Side-chain mutations in a minibinder against a PRD domain protein

The site on this PRD domain protein from Erysipelotrichaceae posed a problem of mixed chemistry. Its largely helical surface placed aromatic and aliphatic side chains among acidic, basic and amide groups, so a binder had to cover nonpolar patches without stranding the polar groups beside them. All structures and changes in binding described here came from computation, and none was measured.

Target sequence: MSETKGGCFLMQDHYVITKLINNNVVFSTDAGGREIIVFGKAVGFGKKRGEGIDNSKIIKVFEPSDTKEKNFLMNLVEDIDPVYIDITTKIIALFESRLHCKVNVMMNISLSDHIHNAVRNKQEGFQVPLDILEEVKTMYPREFLIAKEGLDLIEKETRTTLSEDEAGYIVLHYINAQGQHFRSDAKIRLLFQEHVIQKIEQVYDVKLDHLSVYYSRFLTHLSFLAARLHDGQLLEASQSTLYPLLVQKYPRLEACTEMIAEIILNEFHMPVGEEEKGYLALHIHNLLKNLKMEESTDEATFK

Starting binder sequence: MSKKEEEQEEFRGIMAFSLIFRYLAFPGTEDGKKILEAIEEFEEKGDFDSLEKLYRLVKEAQKRRRQ

Predicted complex (target, then binder):
């Protein structure tokens, strides 16, 4: 349902705090006695058990489906040492400020749990290597540098030096938090994105600037595509005239788009229609055009 | 699927994502095999029971390593 449906503002629910986890995460009950986890910037700041939540600070609420699920989730969240929730809040702020974006608020929980375990593992003498670390560094260099600053913060707060593999894991959590829906397949999604980028560079005989904001935006569009492929909710209806018009002007774009459609068929077993090809072709075209606009000296490279 | 159900599934997926990487700390072990199977089960079902099983297996594996 659209947020713009007339006359319906977000519910003015009254939430009473039952447990304060940190400044941004609280357990509460609503007026009907339902147990609700509330996420929001400073939603718990200066608050005590039994007090109401300032609804203007709420970003997201979650209602467990029954008592067993509620107890499990309470235990899981309570197992995370609050210091890691505080660290994670700062790391997310670094990503959002440096990249001018917003991440899914649930990253606060997922990354906190991960960092807690990473520190525990390191203190016990174990290191968990990331088998796709080089792919993360190659595909997401801006984000990787931010994540390395996150490692410095972790060291400052915990006296534990984590390897750069953990910066790679932080980036994977960020990738999962970019989509409309959370997915547990960041590795597969990253490898798909890598395959697509390699094909574009091959077809156009170029090296894309992976530090460009336009490159990062293109990866986000590929993430939206991957989500649709996973859900089986491809863009419907072949009434669009965009793809034929676009490729009529840019024959190399057609070759590239069709090769990427083959990648999708092979990796997802899903044939894409003209609407999805139009979406993909448009974003490839804009990526290549904008990268030349970001290079102050340039001539067209697809002659 | 209702909006409430989508939010519950998303939350469970976020929790599972953190757990998925933990099996990498148990390579070549029986615990690692069990955790990987539980991850695959959660990816198929997406329900609370599969998430709880995954969590329990990870916690048990971590305990055995410390001992």
């Amino acid at each position: 349902m659209s947020e713009t449906k007339g006359g319906c503002f977000l519910m003015q629910d009254h939430y009473v705090i039952t447990k304060l986890i940190n400044n941004n995460v609280v357990f509460s009950t609503d007026a009907g006695g339902r147990e609700i986890i509330v996420f929001g910037k400073a939603v718990g700041f200066g608050k005590k058990r039994g007090e109401g939540i300032d609804n203007s600070k709420i970003i997201k609420v979650f209602e467990p489906s029954d008592t067993k699920e509620k107890n499990f989730l309470m235990n899981l969240v309570e197992d995370i040492d609050p210091v890691y929730i505080d660290i994670t809040t700062k790391i997310i702020a670094l990503f959002e400020s440096r990249l001018h974006c917003k991440v899914n608020v649930m990253m606060n929980i997922s990354l906190s749990d991960h960092i807690h375990n990473a520190v525990r593992n390191k203190q016990e003498g174990f290191q968990v290597p990331l088998d796709i670390l080089e792919e993360v560094k190659t595909m997401y260099p801006r984000e990787f540098l931010i994540a390395k600053e996150g490692l410095d913060l972790i060291e400052k707060e915990t006296r534990t030096t984590l390897s750069e593999d953990e910066a790679g894991y932080i980036v994977l959590h960020y990738i999962n938090a970019q989509g409309q829906h959370f997915r547990s397949d960041a590795k597969i999604r990253l490898l798909f994105q890598e395959h697509v980028i390699q094909k574009i560079e091959q077809v156009y005989d170029v090296k894309l600037d992976h530090l460009s904001v336009y490159y990062s935006r293109f990866l986000t569009h590929l993430s939206f595509l991957a989500a649709r492929l996973h859900d089986g909710q491809l863009l419907e209806a072949s009434q669009s005239t965009l793809y034929p018009l676009l490729v009529q002007k840019y024959p190399r774009l057609e070759a590239c788009t069709e090769m990427i459609a083959e990648i999708i068929l092979n990796e997802f077993h899903m044939p894409v229609g003209e609407e999805e090809k139009g979406y993909l072709a448009l974003h490839i075209h804009n990526l290549l055009k904008n990268l030349k606009m970001e290079e102050s000296t340039d001539e067209a490279t697809f002659k | 699927m209702s909006k409430k159900e989508e939010e519950q599934e998303e939350f469970r997926g976020i929790m599972a994502f953190s757990l998925i990487f933990r099996y990498l700390a148990f390579p070549g072990t029986e615990d690692g095999k069990k955790i990987l199977e539980a991850i695959e089960e959660f990816e198929e079902k997406g329900d609370f029971d599969s998430l709880e099983k995954l969590y329990r297996l990870v916690k048990e594996a971590q305990k055995r390593r410390r001992q």

The 67-residue binder met the target mainly through its first and third helices. Each step was made on the running best, initially the starting design, and compared with it.

In the first step, lysine in place of Ile14 and asparagine in place of Leu51 were predicted to destabilize the complex. Ile14, in the first helix, had packed against target Met106 and Phe182, and Leu51, in the third, against target Phe72. The variant could not be docked with confidence. Either mutation may have hurt by bringing a polar group to a nonpolar contact.

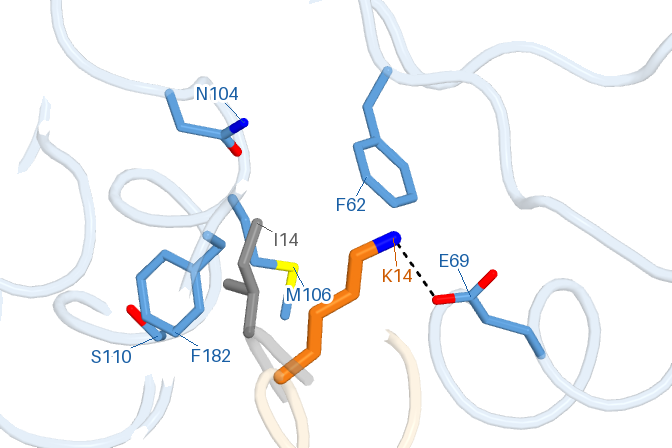
Lysine in place of Ile14 near target Met106 and Phe182, with the old side chain gray, the new one orange and target residues blue. Only one of the repeated predictions is pictured each time, with dashes for its possible hydrogen bonds; the text goes by what most predictions agree on, which may be fewer bonds.

Phenylalanine in place of Leu24, with glutamine in place of Tyr55, was predicted to destabilize the complex. Leu24 had rested on target Val128 and Tyr169. Tyr55, in the third helix, had covered target Phe72 and Leu76 while hydrogen bonding to Asp79, a dual role that glutamine would probably fill poorly. No reliable binding geometry emerged, and the two effects could not be separated.

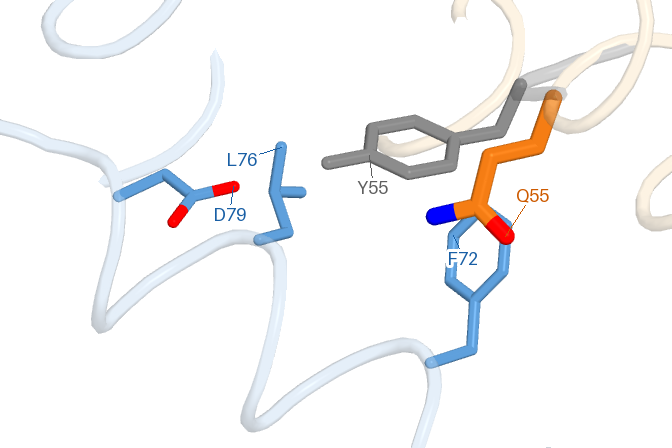
Glutamine in place of Tyr55, with target Phe72, Leu76 and Asp79.

Tryptophan in place of Glu10 and aspartate in place of Ser18, both in the first helix, gave a predicted destabilization. Glu10 had formed a salt bridge with target Lys60 and a hydrogen bond with Asn104, and Ser18 had hydrogen bonded to target Asp113. The variant's placement was uncertain, but tryptophan could not retain the salt bridge, and aspartate would presumably repel Asp113.

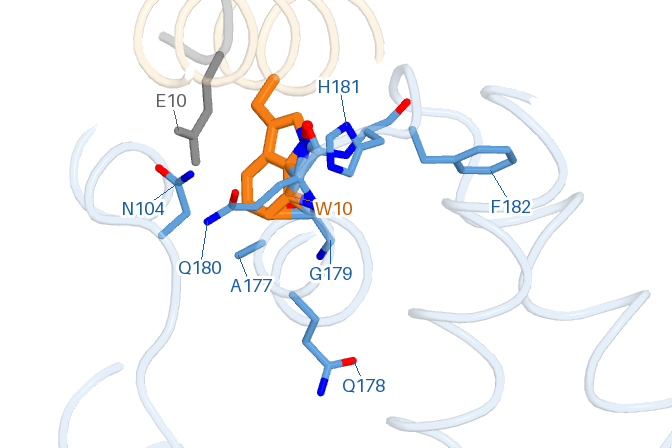
Tryptophan in place of Glu10, with target Asn104, Gln180 and Phe182.

Leucine in place of Met15 and leucine in place of Phe48 were predicted to stabilize the complex greatly. Met15, in the first helix, had touched target Leu76 and Ile109; leucine kept these and added Phe72 and Leu73. In the third helix, Leu48 met the same target residues as phenylalanine had: Lys68, Glu69 and Phe72. Fuller packing at position 15 was a plausible explanation, although the mutations were made together. Both entered the running best.

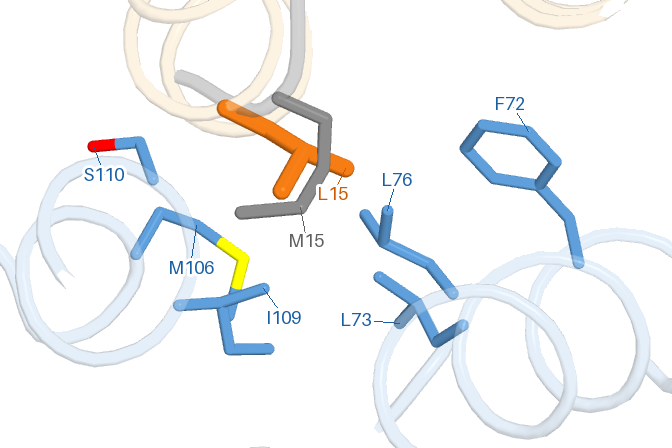
Leucine in place of Met15, with target Phe72, Leu73, Leu76 and Ile109.

A large destabilization was predicted for valine in place of Leu15. Valine still touched target Phe72 and Leu76 but lost Leu73 and Ile109. This single mutation suggested that nonpolar character was insufficient here, and that the side chain also needed the reach to fill the patch.

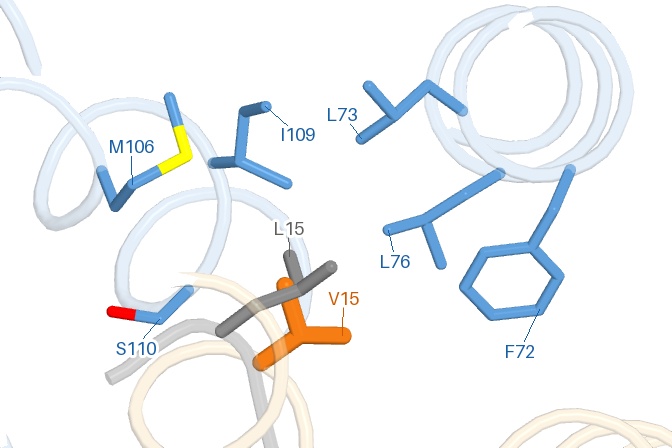
Valine in place of Leu15, with target Phe72, Leu73, Leu76 and Ile109.

Phenylalanine in place of Leu48, together with glutamate in place of Tyr55, was predicted to destabilize the complex strongly. The restored Phe48 kept the same partners. Glu55 retained target Phe72 but lost the packing on Leu76 and the hydrogen bond to Asp79, an acid it would be expected to repel. The contacts pointed toward position 55, without excluding a cost at 48.

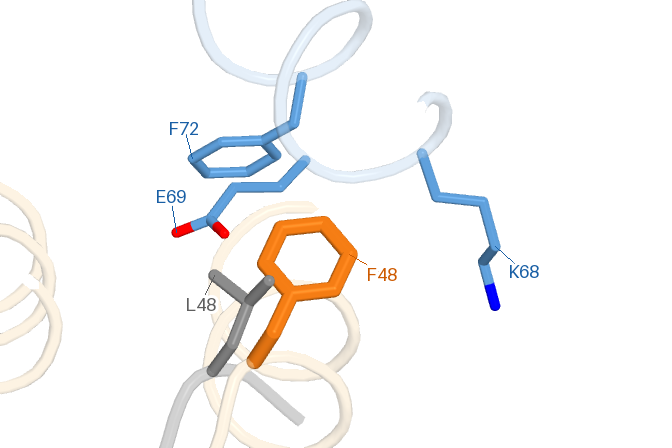
Phenylalanine in place of Leu48, with target Lys68, Glu69 and Phe72.

With phenylalanine in place of Leu19, the complex was predicted to be far less stable. This first-helix leucine had only grazed target Asp113, and the variant had no dependable docked structure. The contacts did not explain the loss, though the larger ring might have disturbed the binder's own packing.

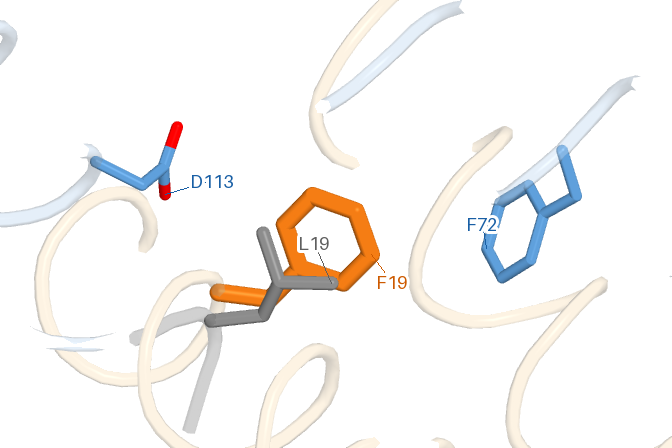
Phenylalanine in place of Leu19, with target Phe72 and Asp113.

The next step, phenylalanine in place of Glu9 and lysine in place of Tyr55, was predicted to destabilize the complex considerably. Glu9, in the first helix, had formed a salt bridge with target Arg183. Lysine could in principle pair with target Asp79, but lacked a ring to lay over Phe72 and Leu76. With the binding geometry unresolved, neither mutation could be singled out.

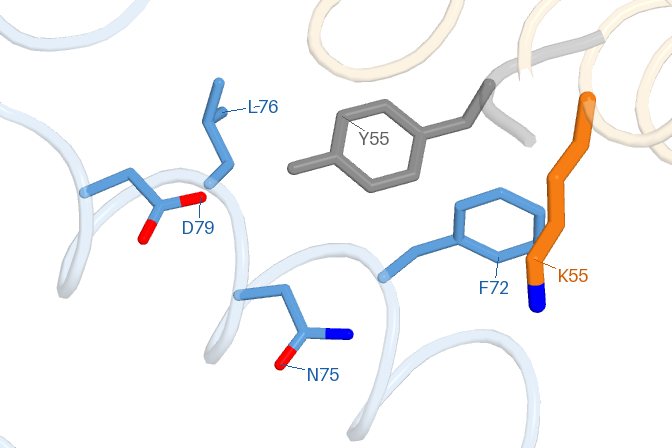
Lysine in place of Tyr55, with target Phe72, Leu76 and Asp79.

Methionine in place of Leu15 and leucine in place of Glu52 brought a large predicted destabilization. Met15 touched only target Leu76, giving up Phe72, Leu73 and Ile109. Leu52, in the third helix, kept glutamate's contact with target Phe72 and added Lys68, while binder Leu48 lost Phe72. The result was consistent with branched leucine fitting position 15 better than flexible methionine, though Leu52 may have contributed.

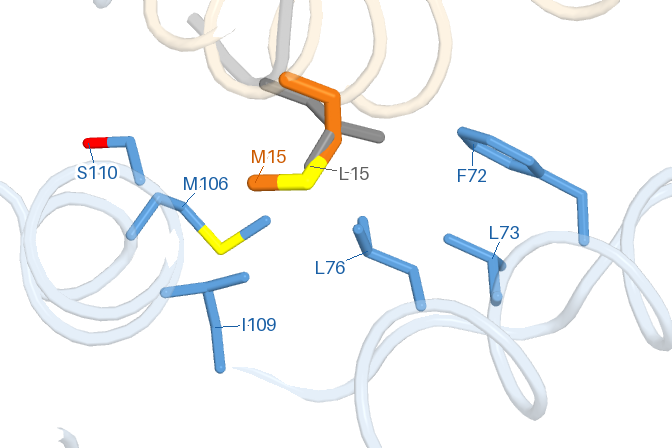
Methionine in place of Leu15, with target Phe72, Leu73, Leu76 and Ile109.

Aspartate in place of both Glu9 and Glu10 was predicted to destabilize the complex. Asp9 lost the salt bridge to target Arg183 and found no lasting partner. Asp10 lost the hydrogen bond to target Asn104, merely brushing it and the loop from Gln180 to Phe182. Since charge was conserved, the shorter side chains probably fell out of range.

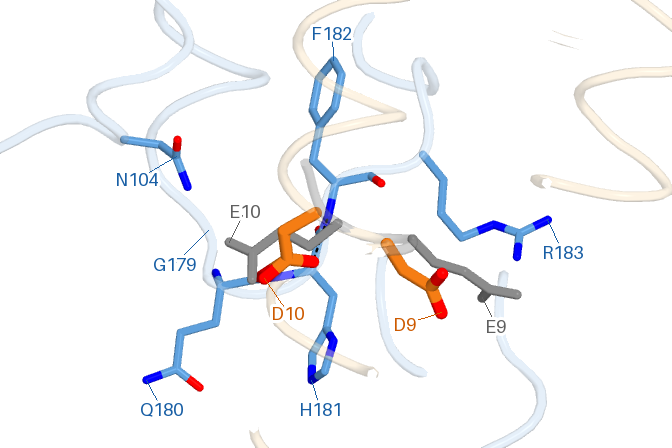
Aspartate in place of Glu9 and Glu10, with target Asn104, Phe182 and Arg183.

Glutamine in place of Phe11 was by itself predicted to destabilize the complex severely. The first-helix ring had packed against target Phe62, on a strand, and against Asn104 and Met106. The variant could not be positioned reliably, but an amide was probably a poor substitute for a broad nonpolar face.

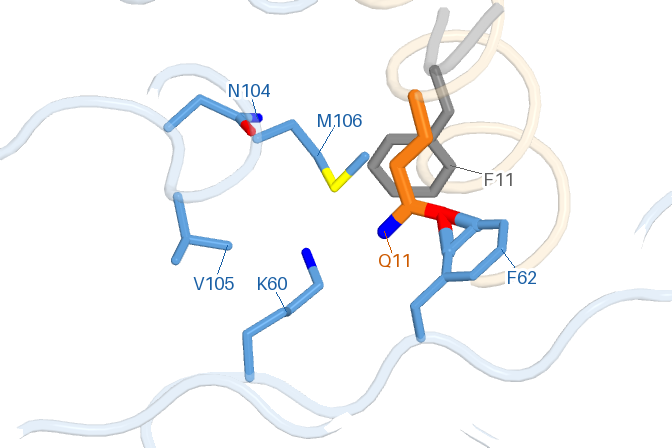
Glutamine in place of Phe11, with target Phe62, Asn104 and Met106.

For isoleucine in place of Phe42, the prediction was a much less stable complex. Phe42 lay in the second helix and made only marginal contact with target Arg183, and the variant's placement was uncertain. Interface contacts did not account for the result; the ring may have supported the binder's fold.

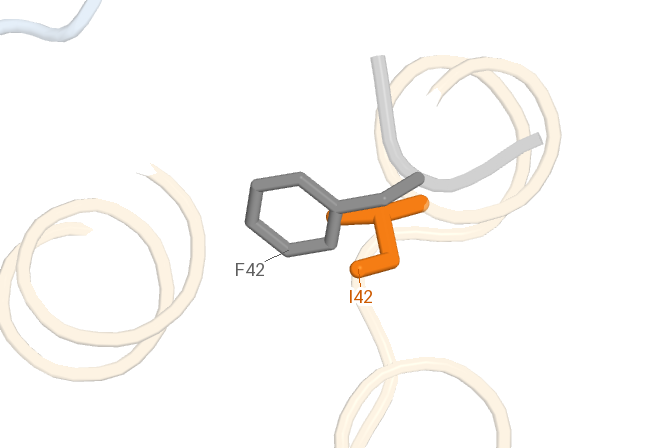
Isoleucine in place of Phe42, with no target residue near enough to be drawn.

Asparagine in place of Ala25, in the first helix, was predicted to stabilize the complex. Alanine had packed on target Phe126, whereas asparagine hydrogen bonded to target Asn121. Binder Arg22 also gained a hydrogen bond to the backbone of target Asp113, while binder Lys59 lost its salt bridge to Asp79. An amide seemed to suit this polar edge of the site, and Asn25 joined the running best.

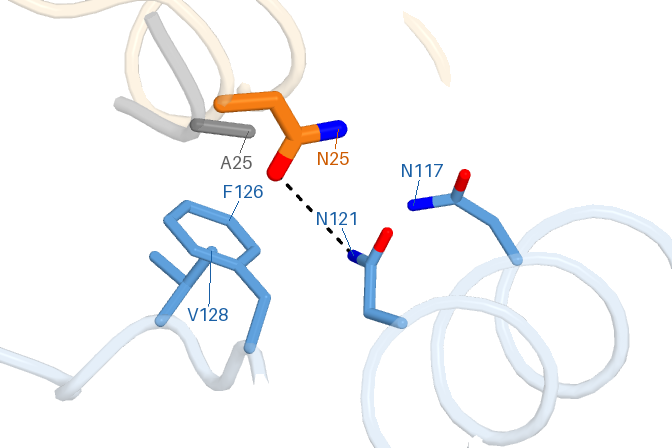
Asparagine in place of Ala25, with target Asn117, Asn121 and Phe126.

Arginine in place of Gln8 and leucine in place of Phe21, both in the first helix, were together predicted to stabilize the complex. Gln8 had packed on target Phe62; the longer arginine also lay along Pro64 and Ser65 and hydrogen bonded to the Glu63 backbone. Leu21 kept target Tyr169 but gave up Lys187, and binder Leu24 gained contact with Tyr169. Arginine's reach may have helped, but neither mutation was tested alone. Both were carried forward.

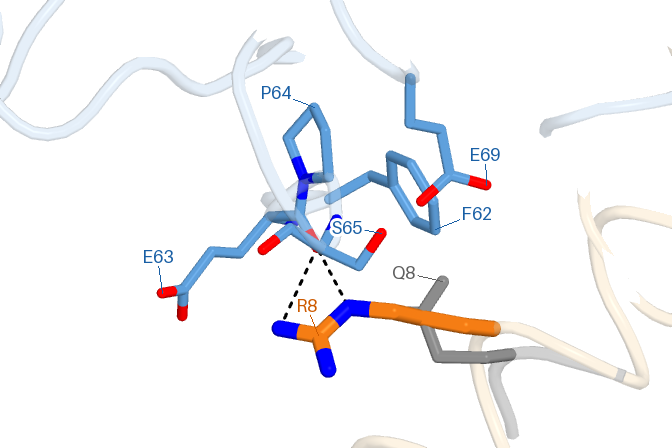
Arginine in place of Gln8, with target Phe62, Glu63, Pro64 and Ser65.

This variant, carrying Arg8, Leu15, Leu21, Asn25 and Leu48, was the best overall. Its interface was modelled with confidence, and its complex was predicted to be far more stable than that of the starting design.

Final binder sequence: MSKKEEEREEFRGILAFSLILRYLNFPGTEDGKKILEAIEEFEEKGDLDSLEKLYRLVKEAQKRRRQ

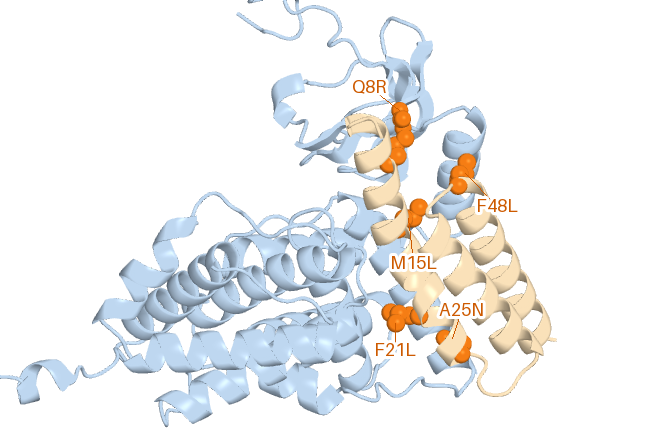
The final complex, with the target pale blue, the binder pale orange and the side chains that differ from the start as orange spheres.

Overall, the predictions favored closely fitted nonpolar side chains at the center of the interface. The clearest cases were an aromatic ring at binder position 11, against target Phe62 and Met106, and leucine at 15, against Leu76 and Ile109. Paired mutations gave more tentative support to Ile14 on target Met106, Leu48 and Leu51 on Phe72, and Leu21 and Leu24 on Tyr169. Position 55 appeared to suit tyrosine, which combined packing with a hydrogen bond to target Asp79, although it was never changed alone.

Around this center, the predictions favored polar side chains that could reach a partner: most directly asparagine at 25 for target Asn121, and less certainly arginine at 8, glutamate at 9 and 10, and serine at 18. They argued against shortening Leu15, putting polar groups on the nonpolar contacts, or placing acids beside target Asp79 and Asp113. They also favored retaining binder Leu19 and Phe42, whose replacement was costly despite their minimal contact with the target.